# Editing a nanobody against a Methanomicrobiales endonuclease

The starting design is a nanobody that lies across the strands and neighboring loops of a Methanomicrobiales endonuclease.

Target: MPANYPAGRATEFEAKRILEREGYQVMRAVSPAPFDLIAWKNSKEILCLVVRRSKAVSISGYSGAVSELSELIKEGRAPGKCQFWIRYPLIWKRFLILPGGALLLEEGKDARDQICT

Starting design: QVQLVESGGGLVQAGGSLRLSCAASGFTVSTSNMWWYRQAPGKEREWVAAIHGGEGSTWYADSVKGRFTISRDNAKNTVYLQMNSLKPEDTAVYYCNVLPPVSEDELASYWGQGTQVTVSA

Modelled complex:
Amino acid sequence: MPANYPAGRATEFEAKRILEREGYQVMRAVSPAPFDLIAWKNSKEILCLVVRRSKAVSISGYSGAVSELSELIKEGRAPGKCQFWIRYPLIWKRFLILPGGALLLEEGKDARDQICT
Amino acid sequence: QVQLVESGGGLVQAGGSLRLSCAASGFTVSTSNMWWYRQAPGKEREWVAAIHGGEGSTWYADSVKGRFTISRDNAKNTVYLQMNSLKPEDTAVYYCNVLPPVSEDELASYWGQGTQVTVSA
């Protein structure tokens, strides 16, 4: 599976729904772009999101895409905070992209794992 | 280079209307994601409206839905914010913000200098 291809539209839609529940408005990035989704709310900084789907590939398997985003951040060219989300069969992993690489923020259950209390 | 120049602000009575313009140069409006934000003194900046570069889909903050309309004129390379039924709470400096389509060499977002809107009771 090519490492830089985006997740399918269903996976992006799922990420969009998660962001909307967190209070964001969400649009797709205009091609070409190194990220798939742009999210914003009343904060001053937009969120740029790469969305991928994988059975088992860890964040290190996306090192090319991570490096592209890290370089933009180092150069002051990122339009806001950048995150990298990986959809696994049962969970999401959400990473913040920093100049030095990716930092795991959280593991999220998919929408089918129901509501927290 | 990329420039954004807002205009059309001013003093208006409550219930009145204004149209703000954001004239763009150095990039093409019809292929760029664009936002209007506003900031009142002593408050955090808040988004007001957005338009998607390709599709032209629009989004609005709840506080302005039904009163404000974002639009673009591709021939003039300009984005507008039509503001109707203005309230004193709409008083702010209004900024346009753009994220142009990305080449690998250019991904920064850009802001204009802002235009003041003052709505008197």

Numbering is sequential along each chain, without an antibody scheme. The binder's W35, W47 and W59 cover a patch centered on target M27 and W40, while CDR3 reaches the loops around target P32 and P79.

All structures and outcomes are computed, not measured, and each effect comes from comparing predicted interfaces. Every variant edits the incumbent, the best design so far.

## W35->F, E55->S, L99->P

W35 rests on target M27, I38 and W40, E55 grazes target R28, and L99 meets target F35, I38 and P79. The variant ranks far worse, with no reliable placement. Shrinking two hydrophobic contacts may leave gaps, and proline may distort CDR3.

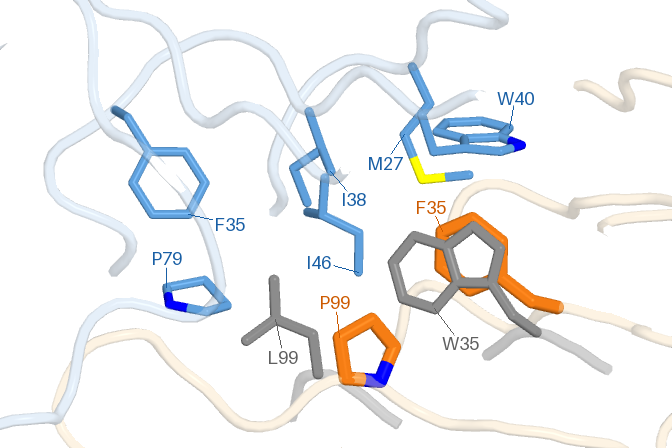
W35->F and L99->P near target M27, I38 and W40, with old side chains gray, new ones orange and target residues blue. Each close-up shows one of several predicted models, with close polar atoms joined by dashes; the description keeps to bonds found in a majority of the models.

## P101->F, L107->F, S109->D

P101 has no steady partner, L107 lies against target P34, F35, L72 and P79, and S109 touches target P79. These edits are predicted to impair binding. The pose is uncertain, but aspartate may be a poor neighbor for the nonpolar proline ring.

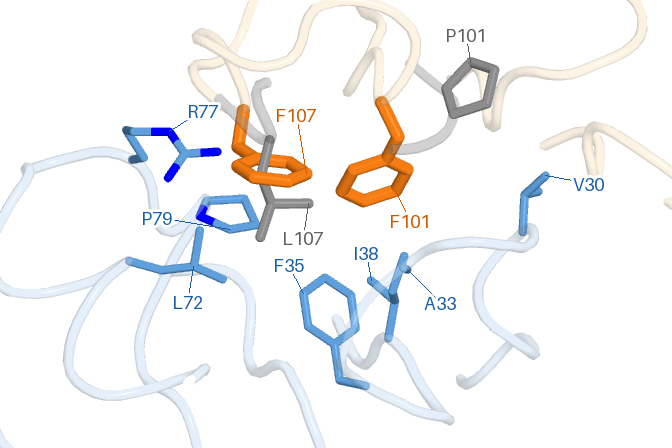
L107->F and P101->F near target F35, L72 and P79.

## N33->F, L99->I, P101->E

N33 touches target M27, L99 meets target F35, I38 and P79, and P101 lacks a lasting contact. Binding is predicted to be greatly impaired. No dependable pose emerges; one possibility is that phenylalanine crowds the space beside target M27.

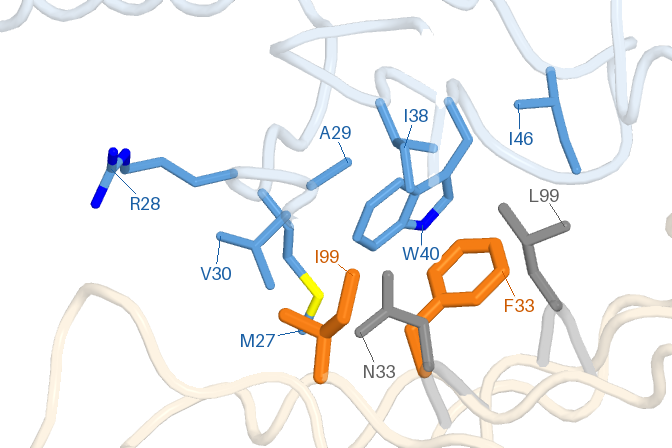
N33->F and L99->I near target M27, V30 and I38.

## N33->I, G54->N, L107->M

N33 borders target M27, G54 has no regular partner, and L107 sits on target P34, F35, L72 and P79. The combination is predicted to destabilize the complex severely. Its placement is unresolved, though position 33 again loses a small polar side chain, which may matter.

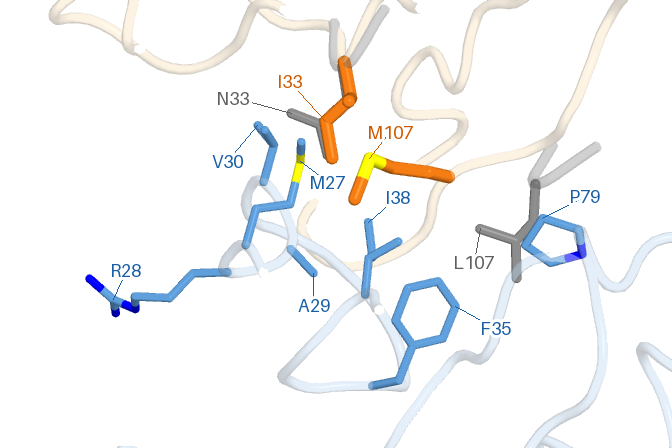
L107->M and N33->I, overlaid on the earlier pose, near target M27, F35 and P79.

## N33->H, H52->F, V102->P

N33 touches target M27. H52 contacts target M27 and V30 and hydrogen-bonds to the backbone of target R28. V102 shares a backbone hydrogen bond with target P32 and touches target A33 and P34. This variant ranks far below the incumbent and cannot be placed with confidence. Phenylalanine has no polar group and proline no backbone NH, so both bonds may be at risk.

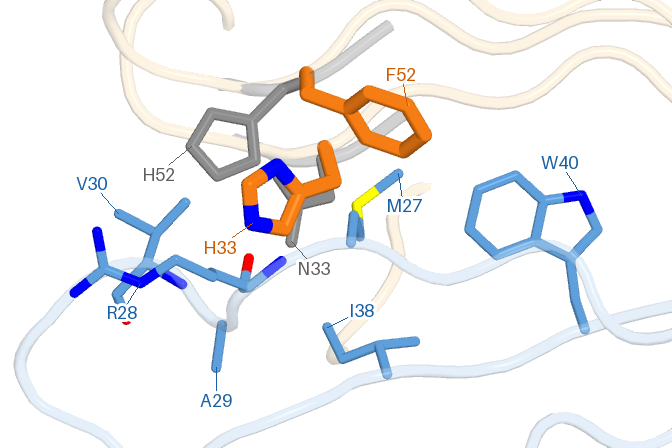
H52->F and N33->H, overlaid on the earlier pose, near target M27, R28 and V30.

## W35->L, H52->M, E106->N

W35 covers target M27, I38 and W40, H52 bonds to target R28, and E106 has no steady contact. A large impairment of binding is predicted, with no trustworthy pose. Leucine probably covers less of the patch, and methionine is a poor substitute for histidine's hydrogen bonding.

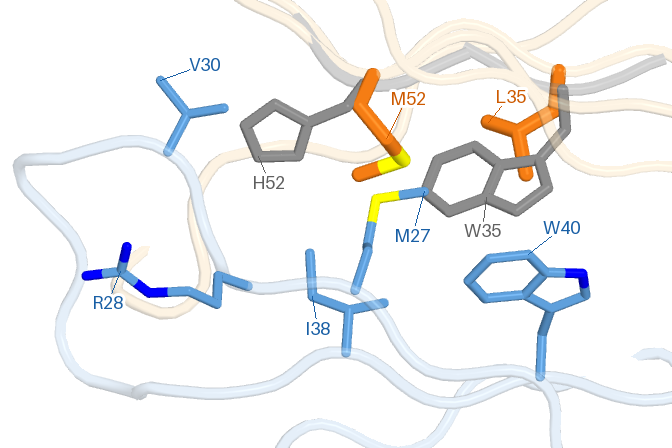
H52->M and W35->L, overlaid on the earlier pose, near target M27, R28 and W40.

## H52->F, V102->P, S109->D

H52 and V102 bond to the backbone at target R28 and P32, respectively, and S109 touches target P79. The result ranks far worse, and its position is uncertain. With N33 intact this time, suspicion falls on the recurring H52->F and V102->P pair, although S109->D could contribute.

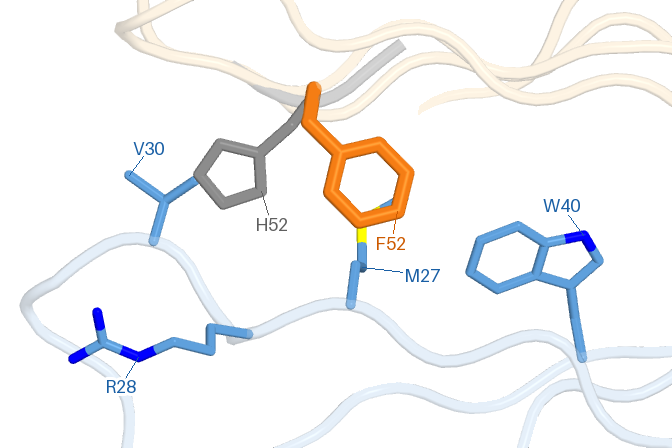
H52->F, overlaid on the earlier pose, near target M27, R28 and V30.

## E55->N, L99->W, L107->R

E55 brushes target R28, while both leucines contact target F35 and P79. The edits are predicted to destabilize the complex greatly. No firm pose is available, but the two much larger CDR3 side chains may not fit, and removing the acid forfeits any attraction to target R28.

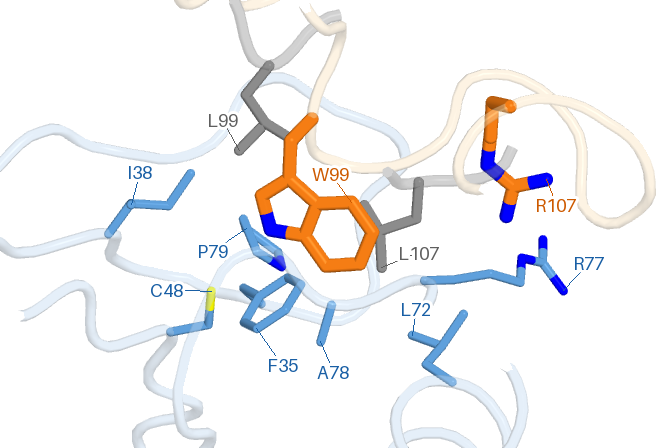
L99->W and L107->R near target F35, I38 and P79.

## A50->I, H52->Y, W59->H

A50 sits against target W40, H52 bonds to target R28, and W59 lies on target M27 and W40. Together these edits rank far worse and leave the docking unresolved. Enlarging two residues while shrinking a third plausibly spoils a close fit.

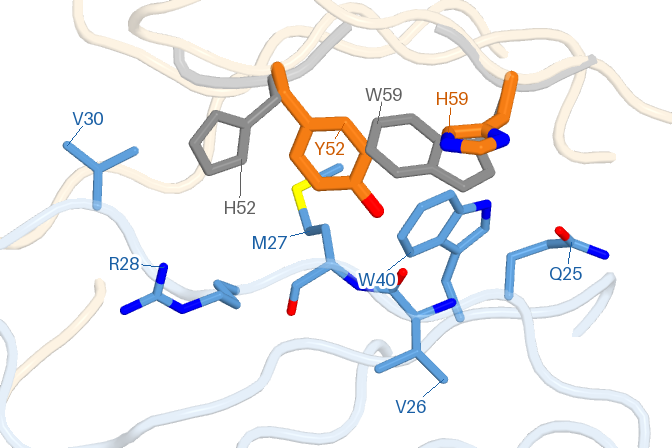
H52->Y and W59->H, overlaid on the earlier pose, near target M27, R28 and W40.

## N33->H, H52->L, V102->P

N33 and H52 flank target M27, and H52 and V102 both bond to the target backbone. Again the edits are predicted to impair binding severely, without a credible pose. Leucine, like phenylalanine, cannot supply histidine's hydrogen bond, although the accompanying edits may be responsible.

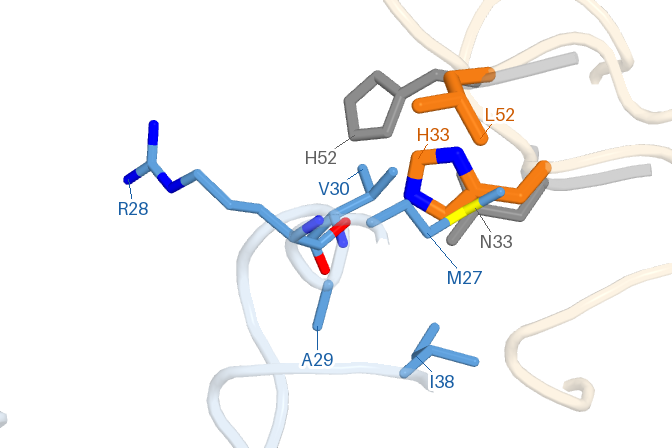
H52->L and N33->H, overlaid on the earlier pose, near target M27, R28 and V30.

## S103->Y, D105->E, L107->N

S103 has no steady partner, D105 grazes target R77, and L107 lies on target P34, F35, L72 and P79. This variant is predicted to stabilize the complex and becomes the incumbent.

Y103 rests against target A78 and P79 and makes a backbone hydrogen bond with target R77. E105 skims target G76 and R77, and N107 only brushes target G76. W35 gains target I46, while V102 loses target A33. CDR3 appears to rearrange, with tyrosine perhaps compensating for leucine's lost contacts, but no edit is tested alone.

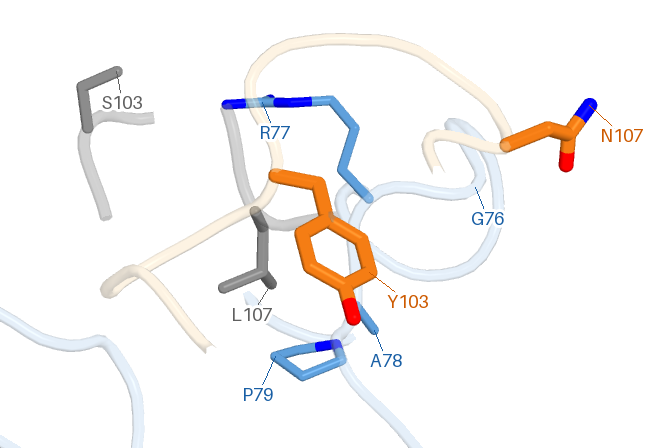
L107->N and S103->Y near target G76, R77, A78 and P79, with the old binder overlaid on the new pose.

## G54->I, L99->I, P101->F

In the new incumbent, G54 grazes target V30, L99 contacts target I38 and P79, and P101 lightly touches target V30, P32, P34 and F35. The variant ranks better, and all three edits carry forward.

I54 now rests on target V30, I99 on target I46 and P79, and F101 on target P32. N33 gains contact with target V30 and hydrogen bonds to the backbone of target R28 and V30. Added nonpolar coverage probably helps seat the binder. Both L99->I and P101->F appeared in earlier losing variants, so their value may depend on their companions.

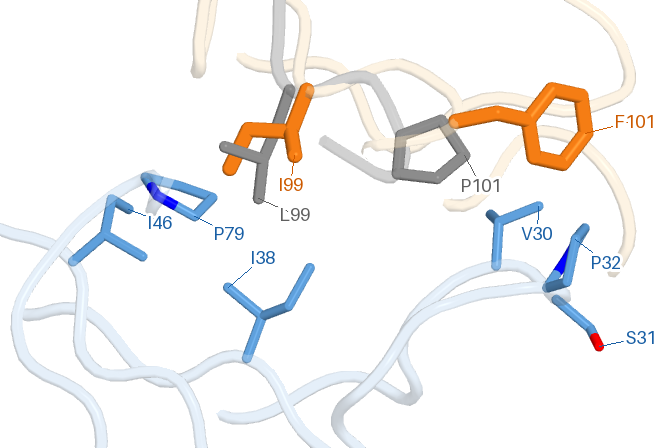
P101->F and L99->I near target P32, I46 and P79.

## W59->I, F101->Y, E104->Y

W59 now bonds to the backbone of target V26 besides covering target M27 and W40. F101 rests on target P32, and E104 grazes target R77. The edits are predicted to destabilize the complex substantially.

The pose shifts. I59 touches target Q25, M27 and W40 but loses the hydrogen bond. Y101 moves to target R77, and Y104 meets target A78, P79 and G80, bonding to that proline's backbone. W47 trades its backbone bond with target N42 for one with target S43, W35 loses target M27, and Y37 loses target K44. The new contacts apparently cannot offset the disturbed core.

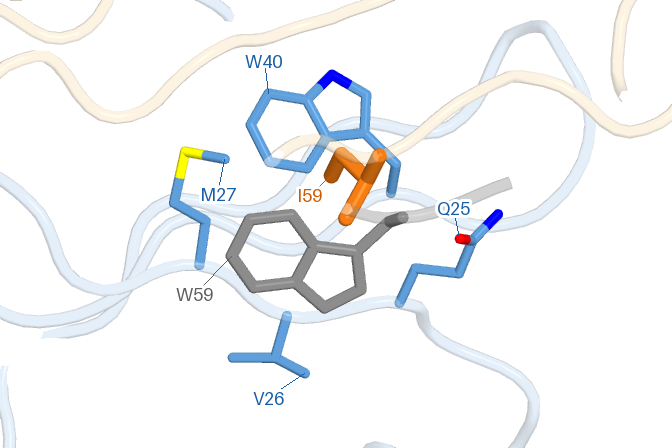
W59->I beside target Q25, V26, M27 and W40.

## W59->E, I99->V, A108->D

W59 covers target M27 and W40, I99 meets target I46 and P79, and A108 nestles against target R77, A78 and P79. The variant ranks far worse and has no settled pose. Two acids facing largely nonpolar surfaces may be costly, since burying a charge strips away its water.

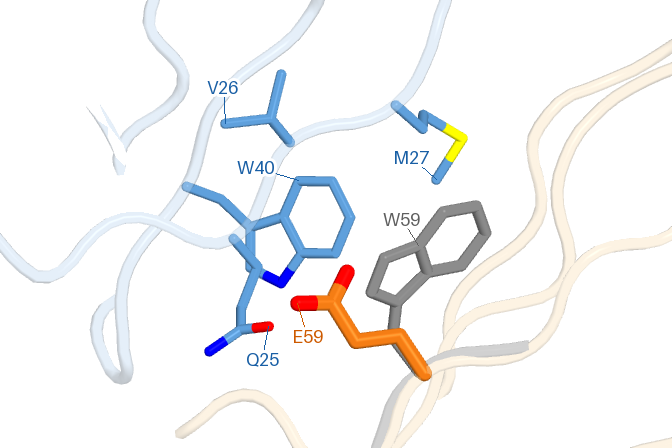
W59->E, overlaid on the earlier pose, near target V26, M27 and W40.

## F101->D, Y103->K, A108->I

F101 lies on target P32, Y103 by now only brushes target R77, and A108 contacts target R77, A78 and P79. The prediction is for greatly impaired binding, with an uncertain placement. Aspartate probably gives up nonpolar contact, lysine may repel target R77, and isoleucine may crowd the loop.

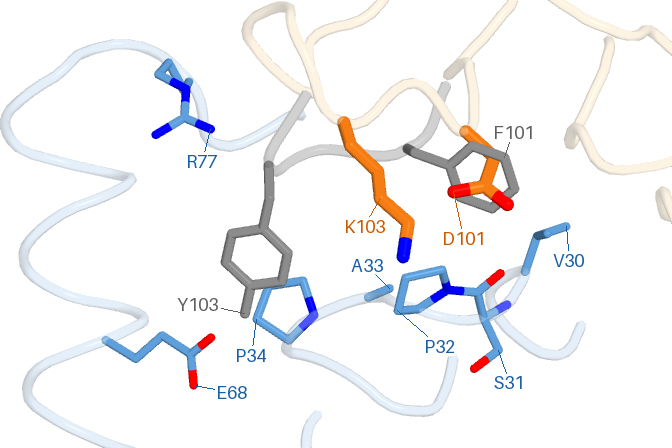
F101->D and Y103->K, overlaid on the earlier pose, near target P32 and R77.

## N33->H, I99->L, V102->P

N33 touches target M27, V30 and I38 and makes two bonds to the target backbone. I99 meets target I46 and P79, and V102 grazes target R77. Severe destabilization of the complex is predicted, and no reliable pose results. Histidine may be unable to reproduce asparagine's bonding geometry.

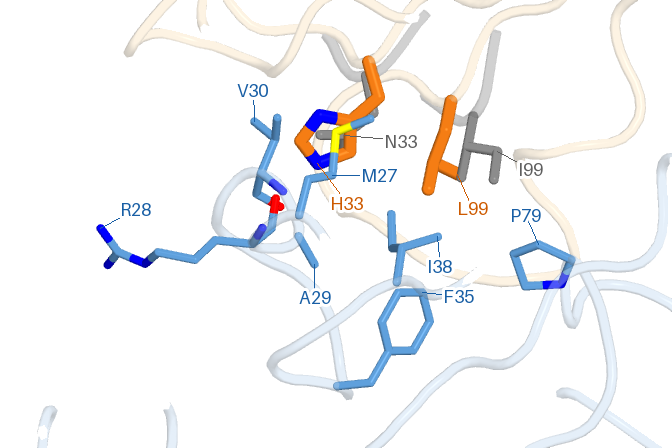
N33->H and I99->L, overlaid on the earlier pose, near target M27, R28 and V30.

## I99->L, F101->P, Y103->G

I99 contacts target I46 and P79, F101 covers target P32, and Y103 skims target R77. This variant ranks far worse, with its docking undetermined. Reversing two accepted edits and adding a flexible glycine may cost CDR3 both contact area and shape.

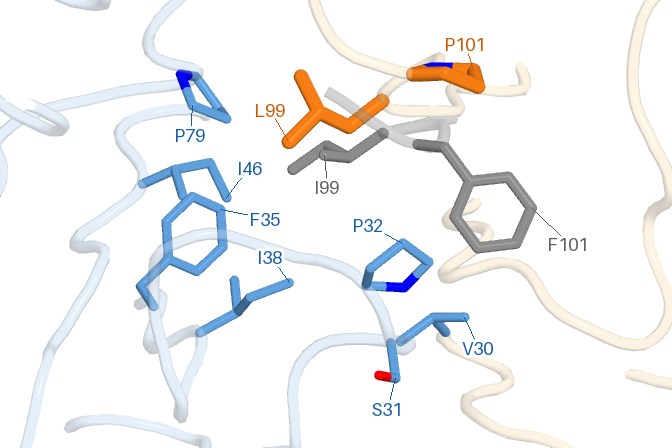
I99->L and F101->P, overlaid on the earlier pose, near target P32, I46 and P79.

## What this target wants from a binder

The best design overall carries G54->I, L99->I, P101->F, S103->Y, D105->E and L107->N. It ranks far better than the start, and its predicted interface is moderately confident.

Final design: QVQLVESGGGLVQAGGSLRLSCAASGFTVSTSNMWWYRQAPGKEREWVAAIHGIEGSTWYADSVKGRFTISRDNAKNTVYLQMNSLKPEDTAVYYCNVIPFVYEEENASYWGQGTQVTVSA

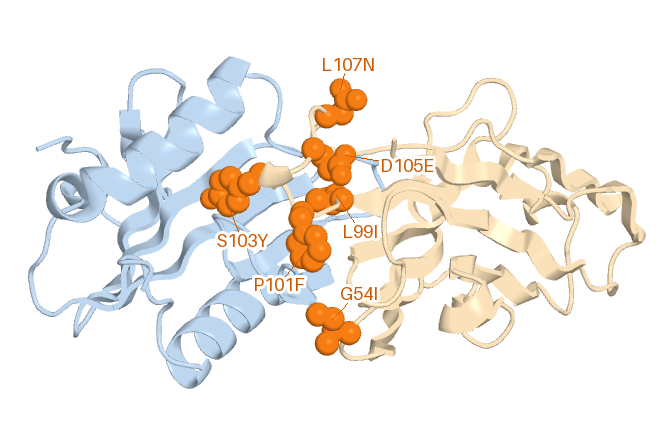
The final complex, with the target pale blue, the binder pale orange and side chains that differ from the start as orange spheres.

The predictions favor broad aromatic coverage of target M27 and W40 by W35, W47 and W59, with a small A50 among them. They also favor polar side chains that can bond to the exposed target backbone: N33 to target R28 and V30, and H52 to target R28. E55 adds a salt bridge with that arginine.

Around this core, the predictions favor nonpolar contacts: I54 on target V30, F101 on target P32, I99 on target I46 and P79, and a compact A108 against target R77 to P79. E105 makes a backbone hydrogen bond with target R77.

They argue against replacing N33 or H52, shrinking W35 or W59, putting proline at 102, or placing charges against nonpolar surfaces. Because the edits always come in groups, these preferences are inferences from combinations rather than isolated effects.